# Designing a minibinder for a DinB family protein from Pelagibius sp.

Target sequence: MEPSRGGLILPGYLNEMAAYNAWQNGAVVGHLDALGEAERTAERGLFFGSLHRTFDHIATIDRWILDVVEGVGVRAIDLKELVFADWADLKAERARLDRRIDAVAARADQAWLDGVIEIESRSFGRTRRIPRGLYLVQMFNHQTHHRSQITGALWQMGINYGGTDIPFRPDSPY

Starting binder: GEVYIDPAKINVDEAIARWREAHKKGELTPAIDTEAVLAVILGGVPLDKIEPDLAEEVRYAMQ

Co-folded model of the target and the binder:
């Protein structure tokens, strides 16, 4: 058996990104919560249209990725509708997801992060073997991508969305 | 209640076939849709080898 050397990501990376995620999502929730429903749902020229829809999409994809990496059932959703049309429900879901991400980060070890999820398709002649760590990298990257769409729109609305640099989160141990 | 899809039990070919049949009949449900989209994403199915409507759903989800 060929040995597997070093993981794609370390548990330390996951812990740092979980803390960054909580800080940045908290900041975004604060800015969106200060807006009225009309401003959250207004067309902003974003791919998903509004701030609310973009934030709902982040939460939806986070939940799917977490369900996949933890090996639990993925909730069926109507992909053509908002999952959380009510802002209070979306806020609550964001908070639950951030706590769930913290819990995953607290217990993940290298072996688990390196463990692969395998899907085979005979008709398409392909077997995908993707480590859990790469799905988690995707989750954080996807969050940052769409948070950037949100903060870009906030800036155009005259809102200073604050600092976003990973090394300078307020609770950094460095 | 809510319907859940077990990613470990997804058969990519069967999930897409189920989507095709339901789509043809106008009987798509969130469960059939979610399973097919998951199957395409997790299976790495080329989008040019599936129905355009399913490919569009996957592209939207993958944004």

All structures here, and every gain, loss or tie, come from computation rather than measurement.

## I5P+G44E

How does the mutant I5P+G44E compare with the reference, the best design so far and initially the starting binder?

Predicted binding is much weaker, and no reliable bound arrangement emerges. Binder loop residue I5 had paired its backbone with target V74 and touched A76, while the backbone of binder G44 hydrogen-bonded to target R126. Proline lacks an amide hydrogen and glutamate is less flexible than glycine, so either edit could disrupt these loops.

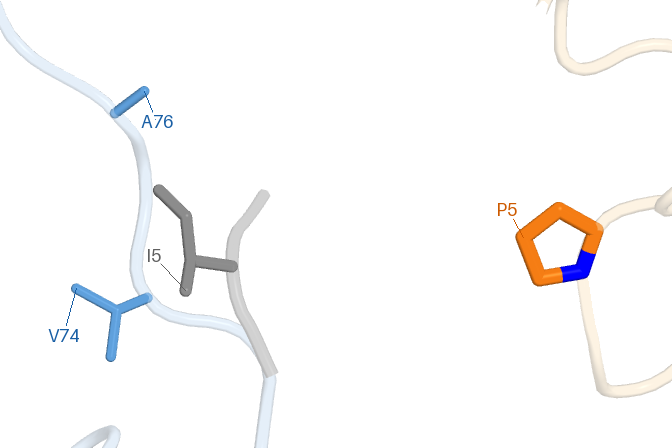
I5P is overlaid on the reference pose near V74 and A76, with the old side chain gray, the new one orange and target residues blue. The close-ups each come from a single predicted structure, whose polar contacts are dashed; the text counts only contacts that most of the models share.

## T34P+E57V

What follows from T34P in the binder's second helix and E57V in its third?

Predicted affinity falls sharply, leaving the binder's placement uncertain. T34 had rested against target W64 and A76 and hydrogen-bonded to the backbone of I77, whereas E57 only grazed target L79 and K80. Proline removes a hydroxyl and can distort a helix, making it the likelier, though unproven, cause.

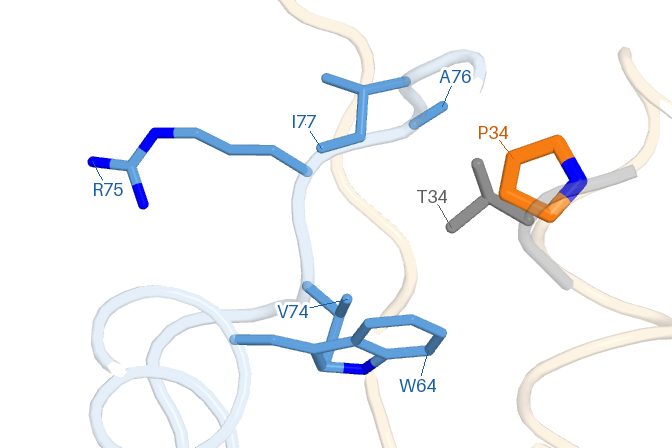
T34P is shown with target W64, V74, R75, A76 and I77.

## Y4F+L42A

What happens when Y4F and L42A trim two binder side chains?

The pair is computed to be unfavorable. F4 retains the contacts with target G73 and R75 and adds V72. In the second helix, A42 keeps target I119 and gains a backbone hydrogen bond to R128, but no longer reaches V68 or Y135. Leaving that hydrophobic patch underfilled plausibly explains the loss.

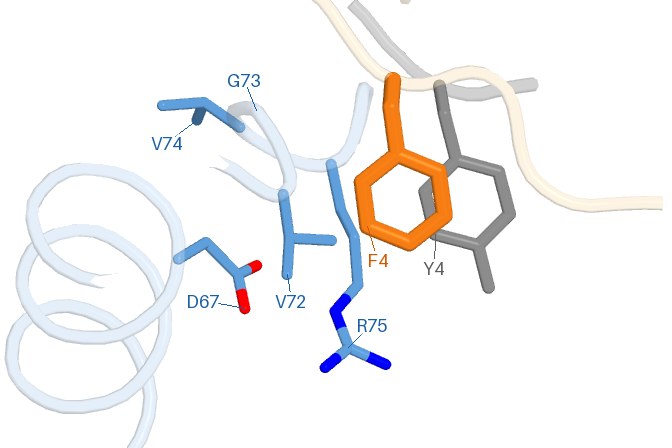
Y4F is shown with target D67, V72, G73, V74 and R75.

## D13W

How does the binder fare with D13W in its first helix?

Predicted binding is far weaker, with no dependable docking. D13 had hydrogen-bonded to target S121 and S123 and to the backbone of R122 and S123. A small carboxylate suits this loop's hydroxyls and amides, and bulky tryptophan probably cannot replace that network.

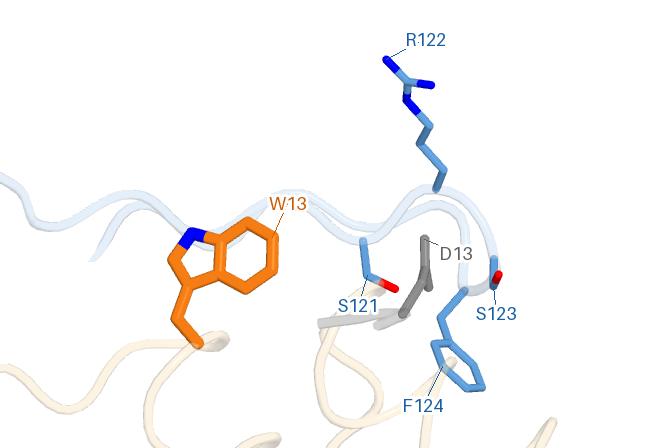
D13W is overlaid on the reference pose beside target S121, R122, S123 and F124.

## L38I+Y60R

What do L38I and Y60R do together?

Predicted affinity holds about level, and the reference stays. In the second helix, I38 keeps target V74 and adds W64. In the third, R60 keeps target F48 but loses F47. Isoleucine conserves hydrophobic character and arginine can lie against an aromatic ring, so both may be adequate substitutes.

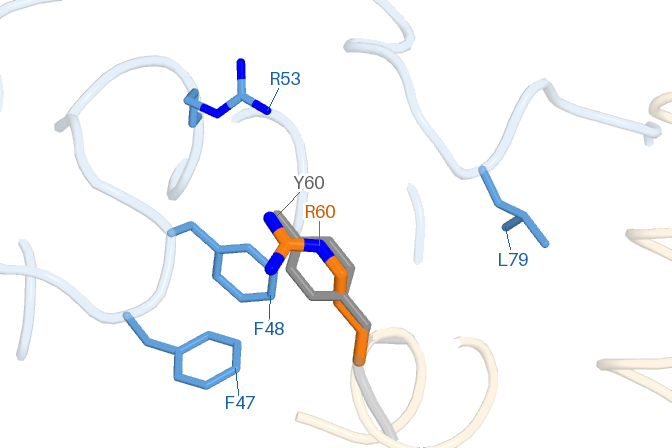
Y60R is shown with target F47, F48, R53 and L79.

## Y4R+A31K

How does added positive charge, through Y4R+A31K, affect the binder?

The mutant is computed to be roughly neutral. R4 forms a salt bridge with target D67 and hydrogen-bonds to the backbone of V72 and G73, but also sits near the target's positive R75, which may cancel the benefit. K31, like the alanine before it, only brushes target A76.

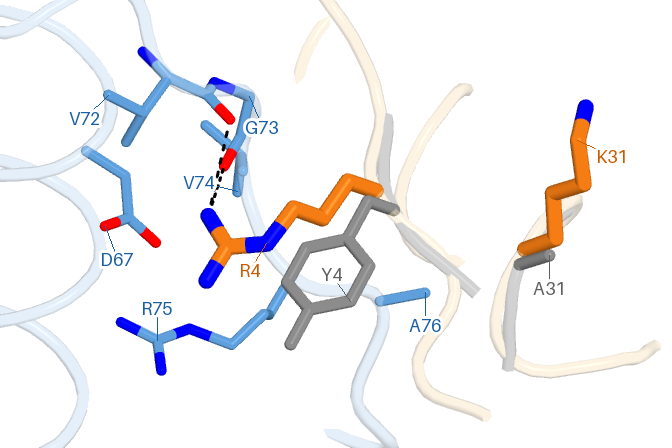
Y4R and A31K are shown with target D67, V72, G73, V74, R75 and A76.

## P7K+Q63R

What comes of P7K in the binder's opening loop and Q63R at its C-terminus?

Predicted affinity falls. P7 had nestled against target V68 and V74, but K7 finds no lasting partner. R63 keeps target F47 and F48 and the backbone hydrogen bond to H146, losing the one to H142. A new salt bridge from binder K9 to target E120 apparently does not compensate.

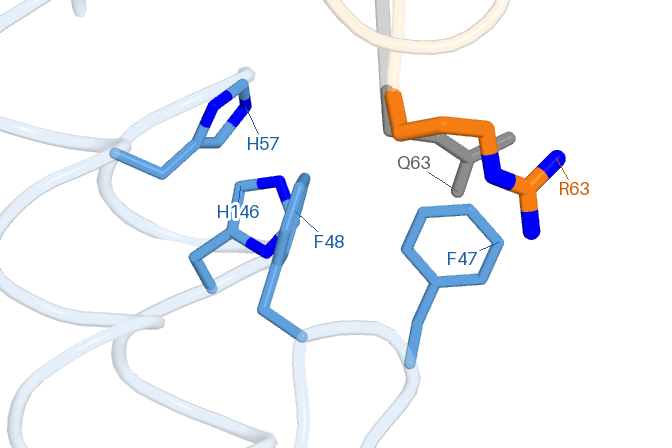
Q63R is shown with target F47, F48, H57 and H146.

## E2D+Q63R

And if Q63R is paired with E2D instead?

Predicted binding is essentially unchanged. D2 lies against target R75 as E2 did. R63 keeps target F47 and F48, and its backbone hydrogen-bonds to H57, H142 and H146. Since arginine is tolerated here, the previous loss more likely came from replacing the compact, rigid P7.

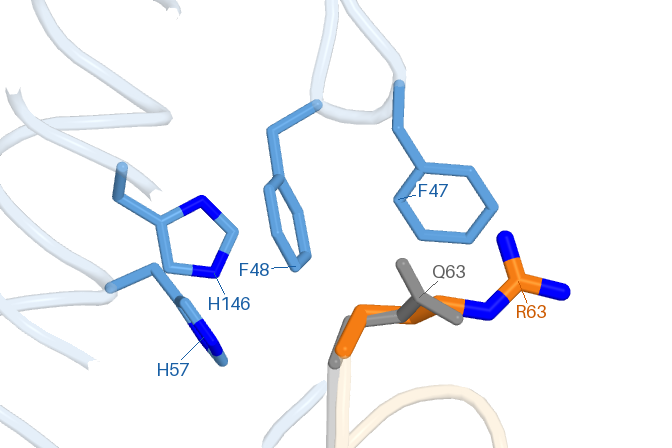
Q63R is shown among target F47, F48, H57 and H146.

## Y60L

What is the effect of Y60L alone?

The edit is computed to be about neutral. Binder Y60 touched target F47 and F48, while L60 touches only F47. Together with the arginine result, this suggests that partial cover of these rings is enough and that an aromatic side chain is optional.

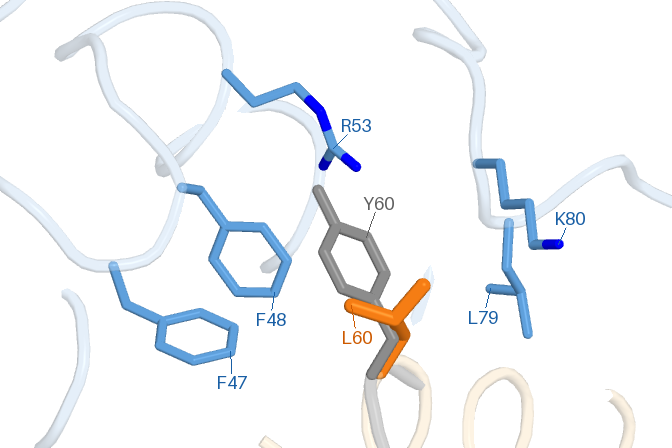
Y60L is shown with target F47, F48, R53, L79 and K80.

## Y4F+P30V

How does Y4F fare alongside P30V in the second helix?

Predicted affinity hardly moves. F4 preserves the contacts with target G73 and R75, and V30 those with target A76 and I77. The tyrosine hydroxyl seems dispensable, which strengthens the case that L42A caused the loss in Y4F+L42A.

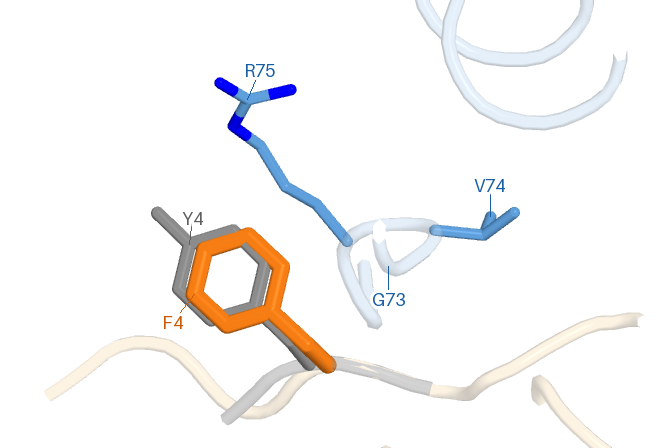
Y4F is shown with target G73, V74 and R75.

## E57L

What does E57L do in the binder's third helix?

Predicted affinity rises, and this mutant becomes the reference. E57 only skimmed target L79 and K80, with no salt bridge, whereas L57 settles against K80. Lysine has a long hydrocarbon stem, which leucine may cover without the cost of stripping water from a charge. The gain comes despite lost contacts between binder P30 and target A76, and binder T34 and target W64.

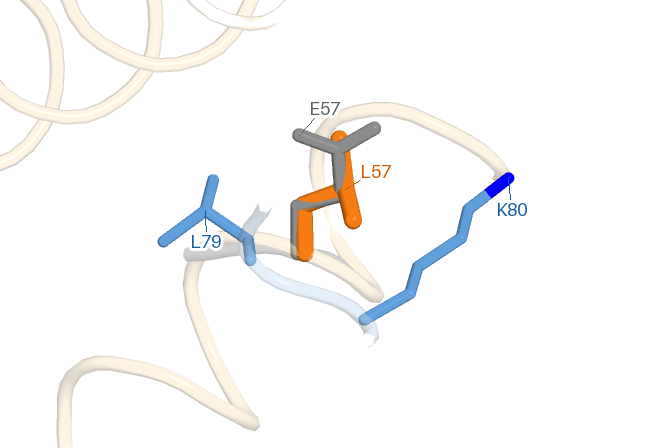
E57L is shown with target L79 and K80.

## V3P+L57Y

How does V3P+L57Y compare with this new reference?

Predicted binding is weaker. P3 retains its backbone hydrogen bond to target A76, and Y57 touches target L79 as well as K80, so the local contacts do not explain the result. Elsewhere, binder Y4, L42 and P46 lose target V74, V68 and F124 respectively, suggesting a shift that either edit could cause.

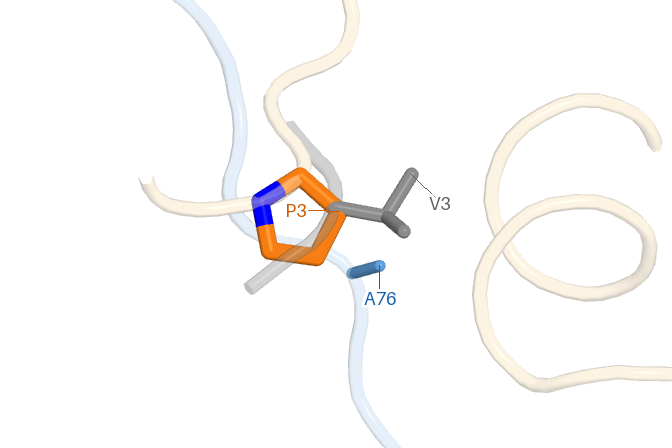
V3P is shown with target A76.

## L42M+A61W

What happens with L42M in the second helix and A61W in the third?

The combination is computed to be favorable, and both edits are carried forward. M42 keeps target V68 and I119, though not Y135. Where A61 touched only target W64, W61 spreads across T60, I61, I77 and L79. Burying a large ring in this mostly hydrophobic surface is a plausible source of the gain, but neither edit is tested alone.

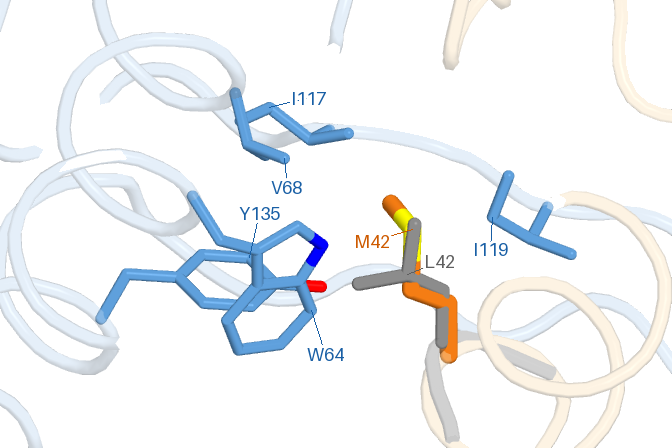
L42M is shown with target W64, V68, I117, I119 and Y135.

## E2L+L57R

What results from moving the binder's charges with E2L+L57R?

Predicted affinity falls steeply. In the reference, E2 forms a salt bridge with target R75; L2 still touches that residue but cannot pair with its charge. R57 replaces leucine's contact with target K80 by a nearby like charge. Lost attraction and added repulsion probably both contribute.

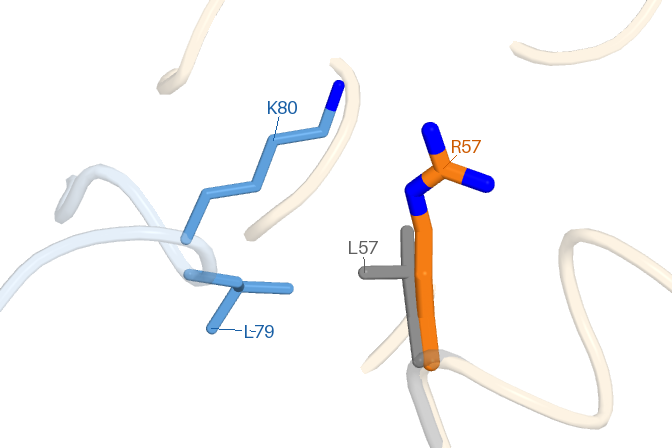
L57R is shown with target L79 and K80.

## V12A+L38E

How does the binder respond to V12A and L38E in its first two helices?

The mutant is computed to be highly unfavorable, and its position on the target is unresolved. V12 had touched target S121, and L38 had lain against target W64 and V74. Alanine offers less surface, but forcing a carboxylate into the hydrophobic site that accepted isoleucine looks the more serious change.

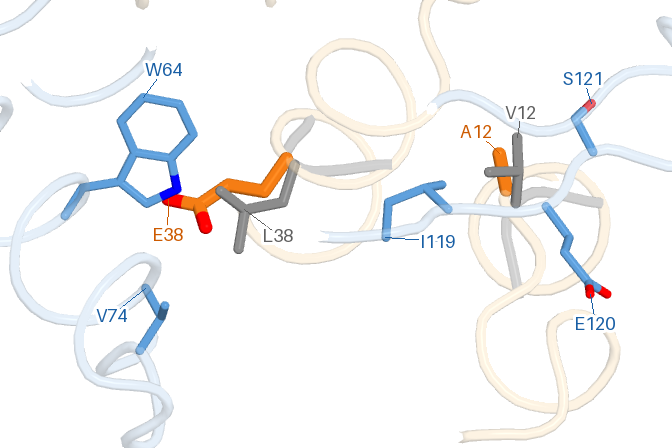
L38E and V12A are overlaid on the reference pose near target W64, V74, I119, E120 and S121.

## V37I+G44W

What do the larger side chains of V37I+G44W bring?

Predicted binding is weaker. W44 reaches target I130, L134 and Y135 but gives up glycine's backbone hydrogen bond to R126, while I37 loosens valine's contact with target L79. Both mutants replacing G44 fare worse, so this binder loop may need glycine's flexibility, though each carries another edit.

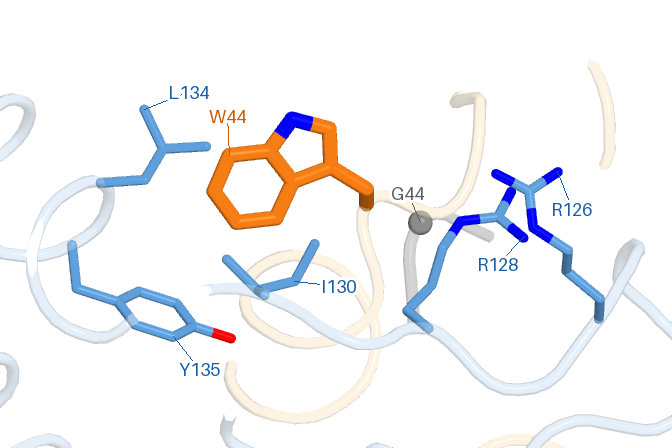
G44W is shown with target R126, R128, I130, L134 and Y135.

## Y4F+P30N

What if Y4F is combined with P30N?

Predicted binding is stronger, and both edits enter the reference. F4 loses tyrosine's hydrogen bond to target R75 but now touches V74 along with G73 and R75. N30 meets target I77 and D78 just as proline did. Elsewhere, binder V12 gains a backbone hydrogen bond to target E120, while binder G44 loses its bond to R126. These mixed changes do not clearly explain the gain or assign it to either edit.

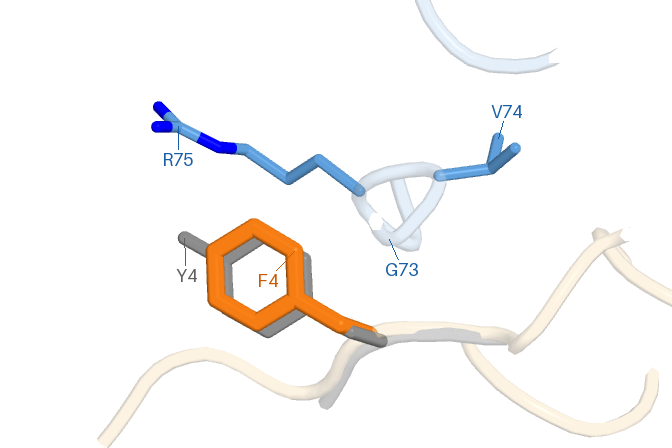
Y4F is shown beside target G73, V74 and R75.

## V37F+Q63K

Where does V37F+Q63K leave the binder?

Predicted affinity stays about the same, so neither edit is kept. F37 adds target W64 to the contact with L79. K63 keeps target F47 but loses F48 and the backbone hydrogen bonds to H57 and H142. Better hydrophobic cover may offset a looser C-terminus, or both changes may matter little.

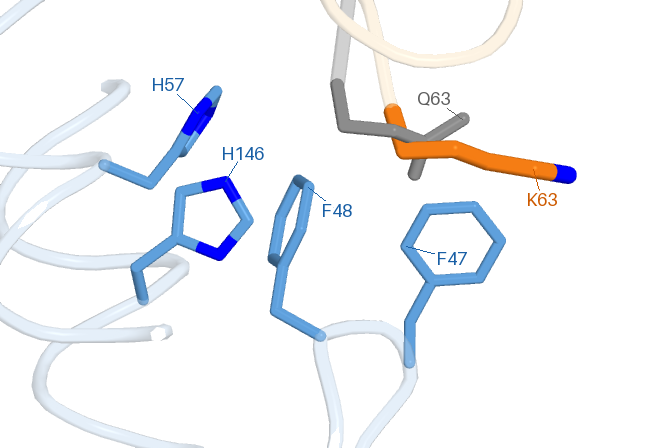
Q63K is shown with target F47, F48, H57 and H146.

## I10S+V12I

What is the outcome of I10S+V12I, near the start of the first helix?

The pair is computed to be unfavorable. I10 lightly touched target I119 and E120, and S10 makes no persistent contact. I12 keeps target S121 and the backbone bond to E120, and trades F124 for contacts with I119 and E120. Binder P7 also loses target V68. Serine may weaken the binder's own hydrophobic packing, but the cause is not isolated.

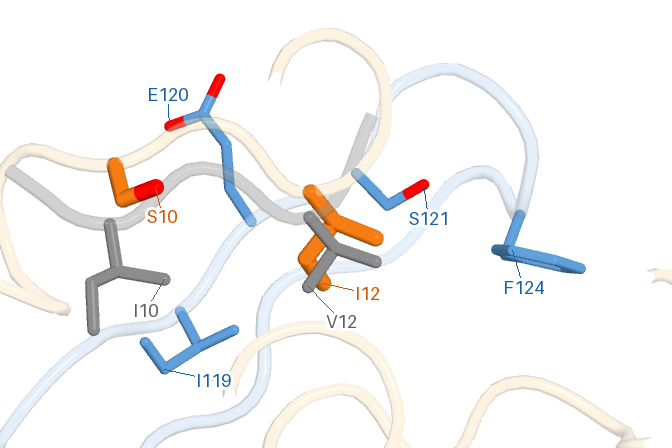
V12I and I10S are shown with target I119, E120, S121 and F124.

## What the predictions favor

The best design carries Y4F+P30N+L42M+E57L+A61W. Its predicted binding is far stronger than the starting binder's, and its interface is modelled with confidence.

Final binder: GEVFIDPAKINVDEAIARWREAHKKGELTNAIDTEAVLAVIMGGVPLDKIEPDLAELVRYWMQ

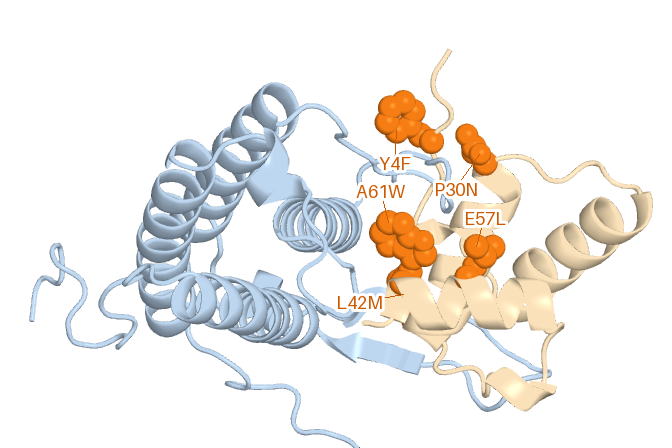
The final complex shows the target in pale blue and the binder in pale orange, with side chains that differ from the start as orange spheres.

The predictions favor broad hydrophobic cover. Binder P7, L38 and M42 cover target W64, V68, V74, I119 and Y135, with leucine or methionine suiting position 42. Binder W61 fills the surface around target T60, I61, I77 and L79, and L57 lies against L79 and K80. Binder V12, I16, V45 and K49 surround target F124.

Polar anchors complete the fit. The backbones of binder V3 and I5 pair with target A76 and V74, the binder's small acidic D13 grips the loop at target R122 and S123, binder T34 bonds to target I77, and binder E2 pairs with target R75. Binder positions 4, 60 and 63 accept more varied side chains.

The clearest thing to avoid is tryptophan at binder position 13. Paired edits also argue against proline at 5 or 34, charge at 7 or 38, alanine at 42, replacing G44, and a positive residue at 57 facing target K80.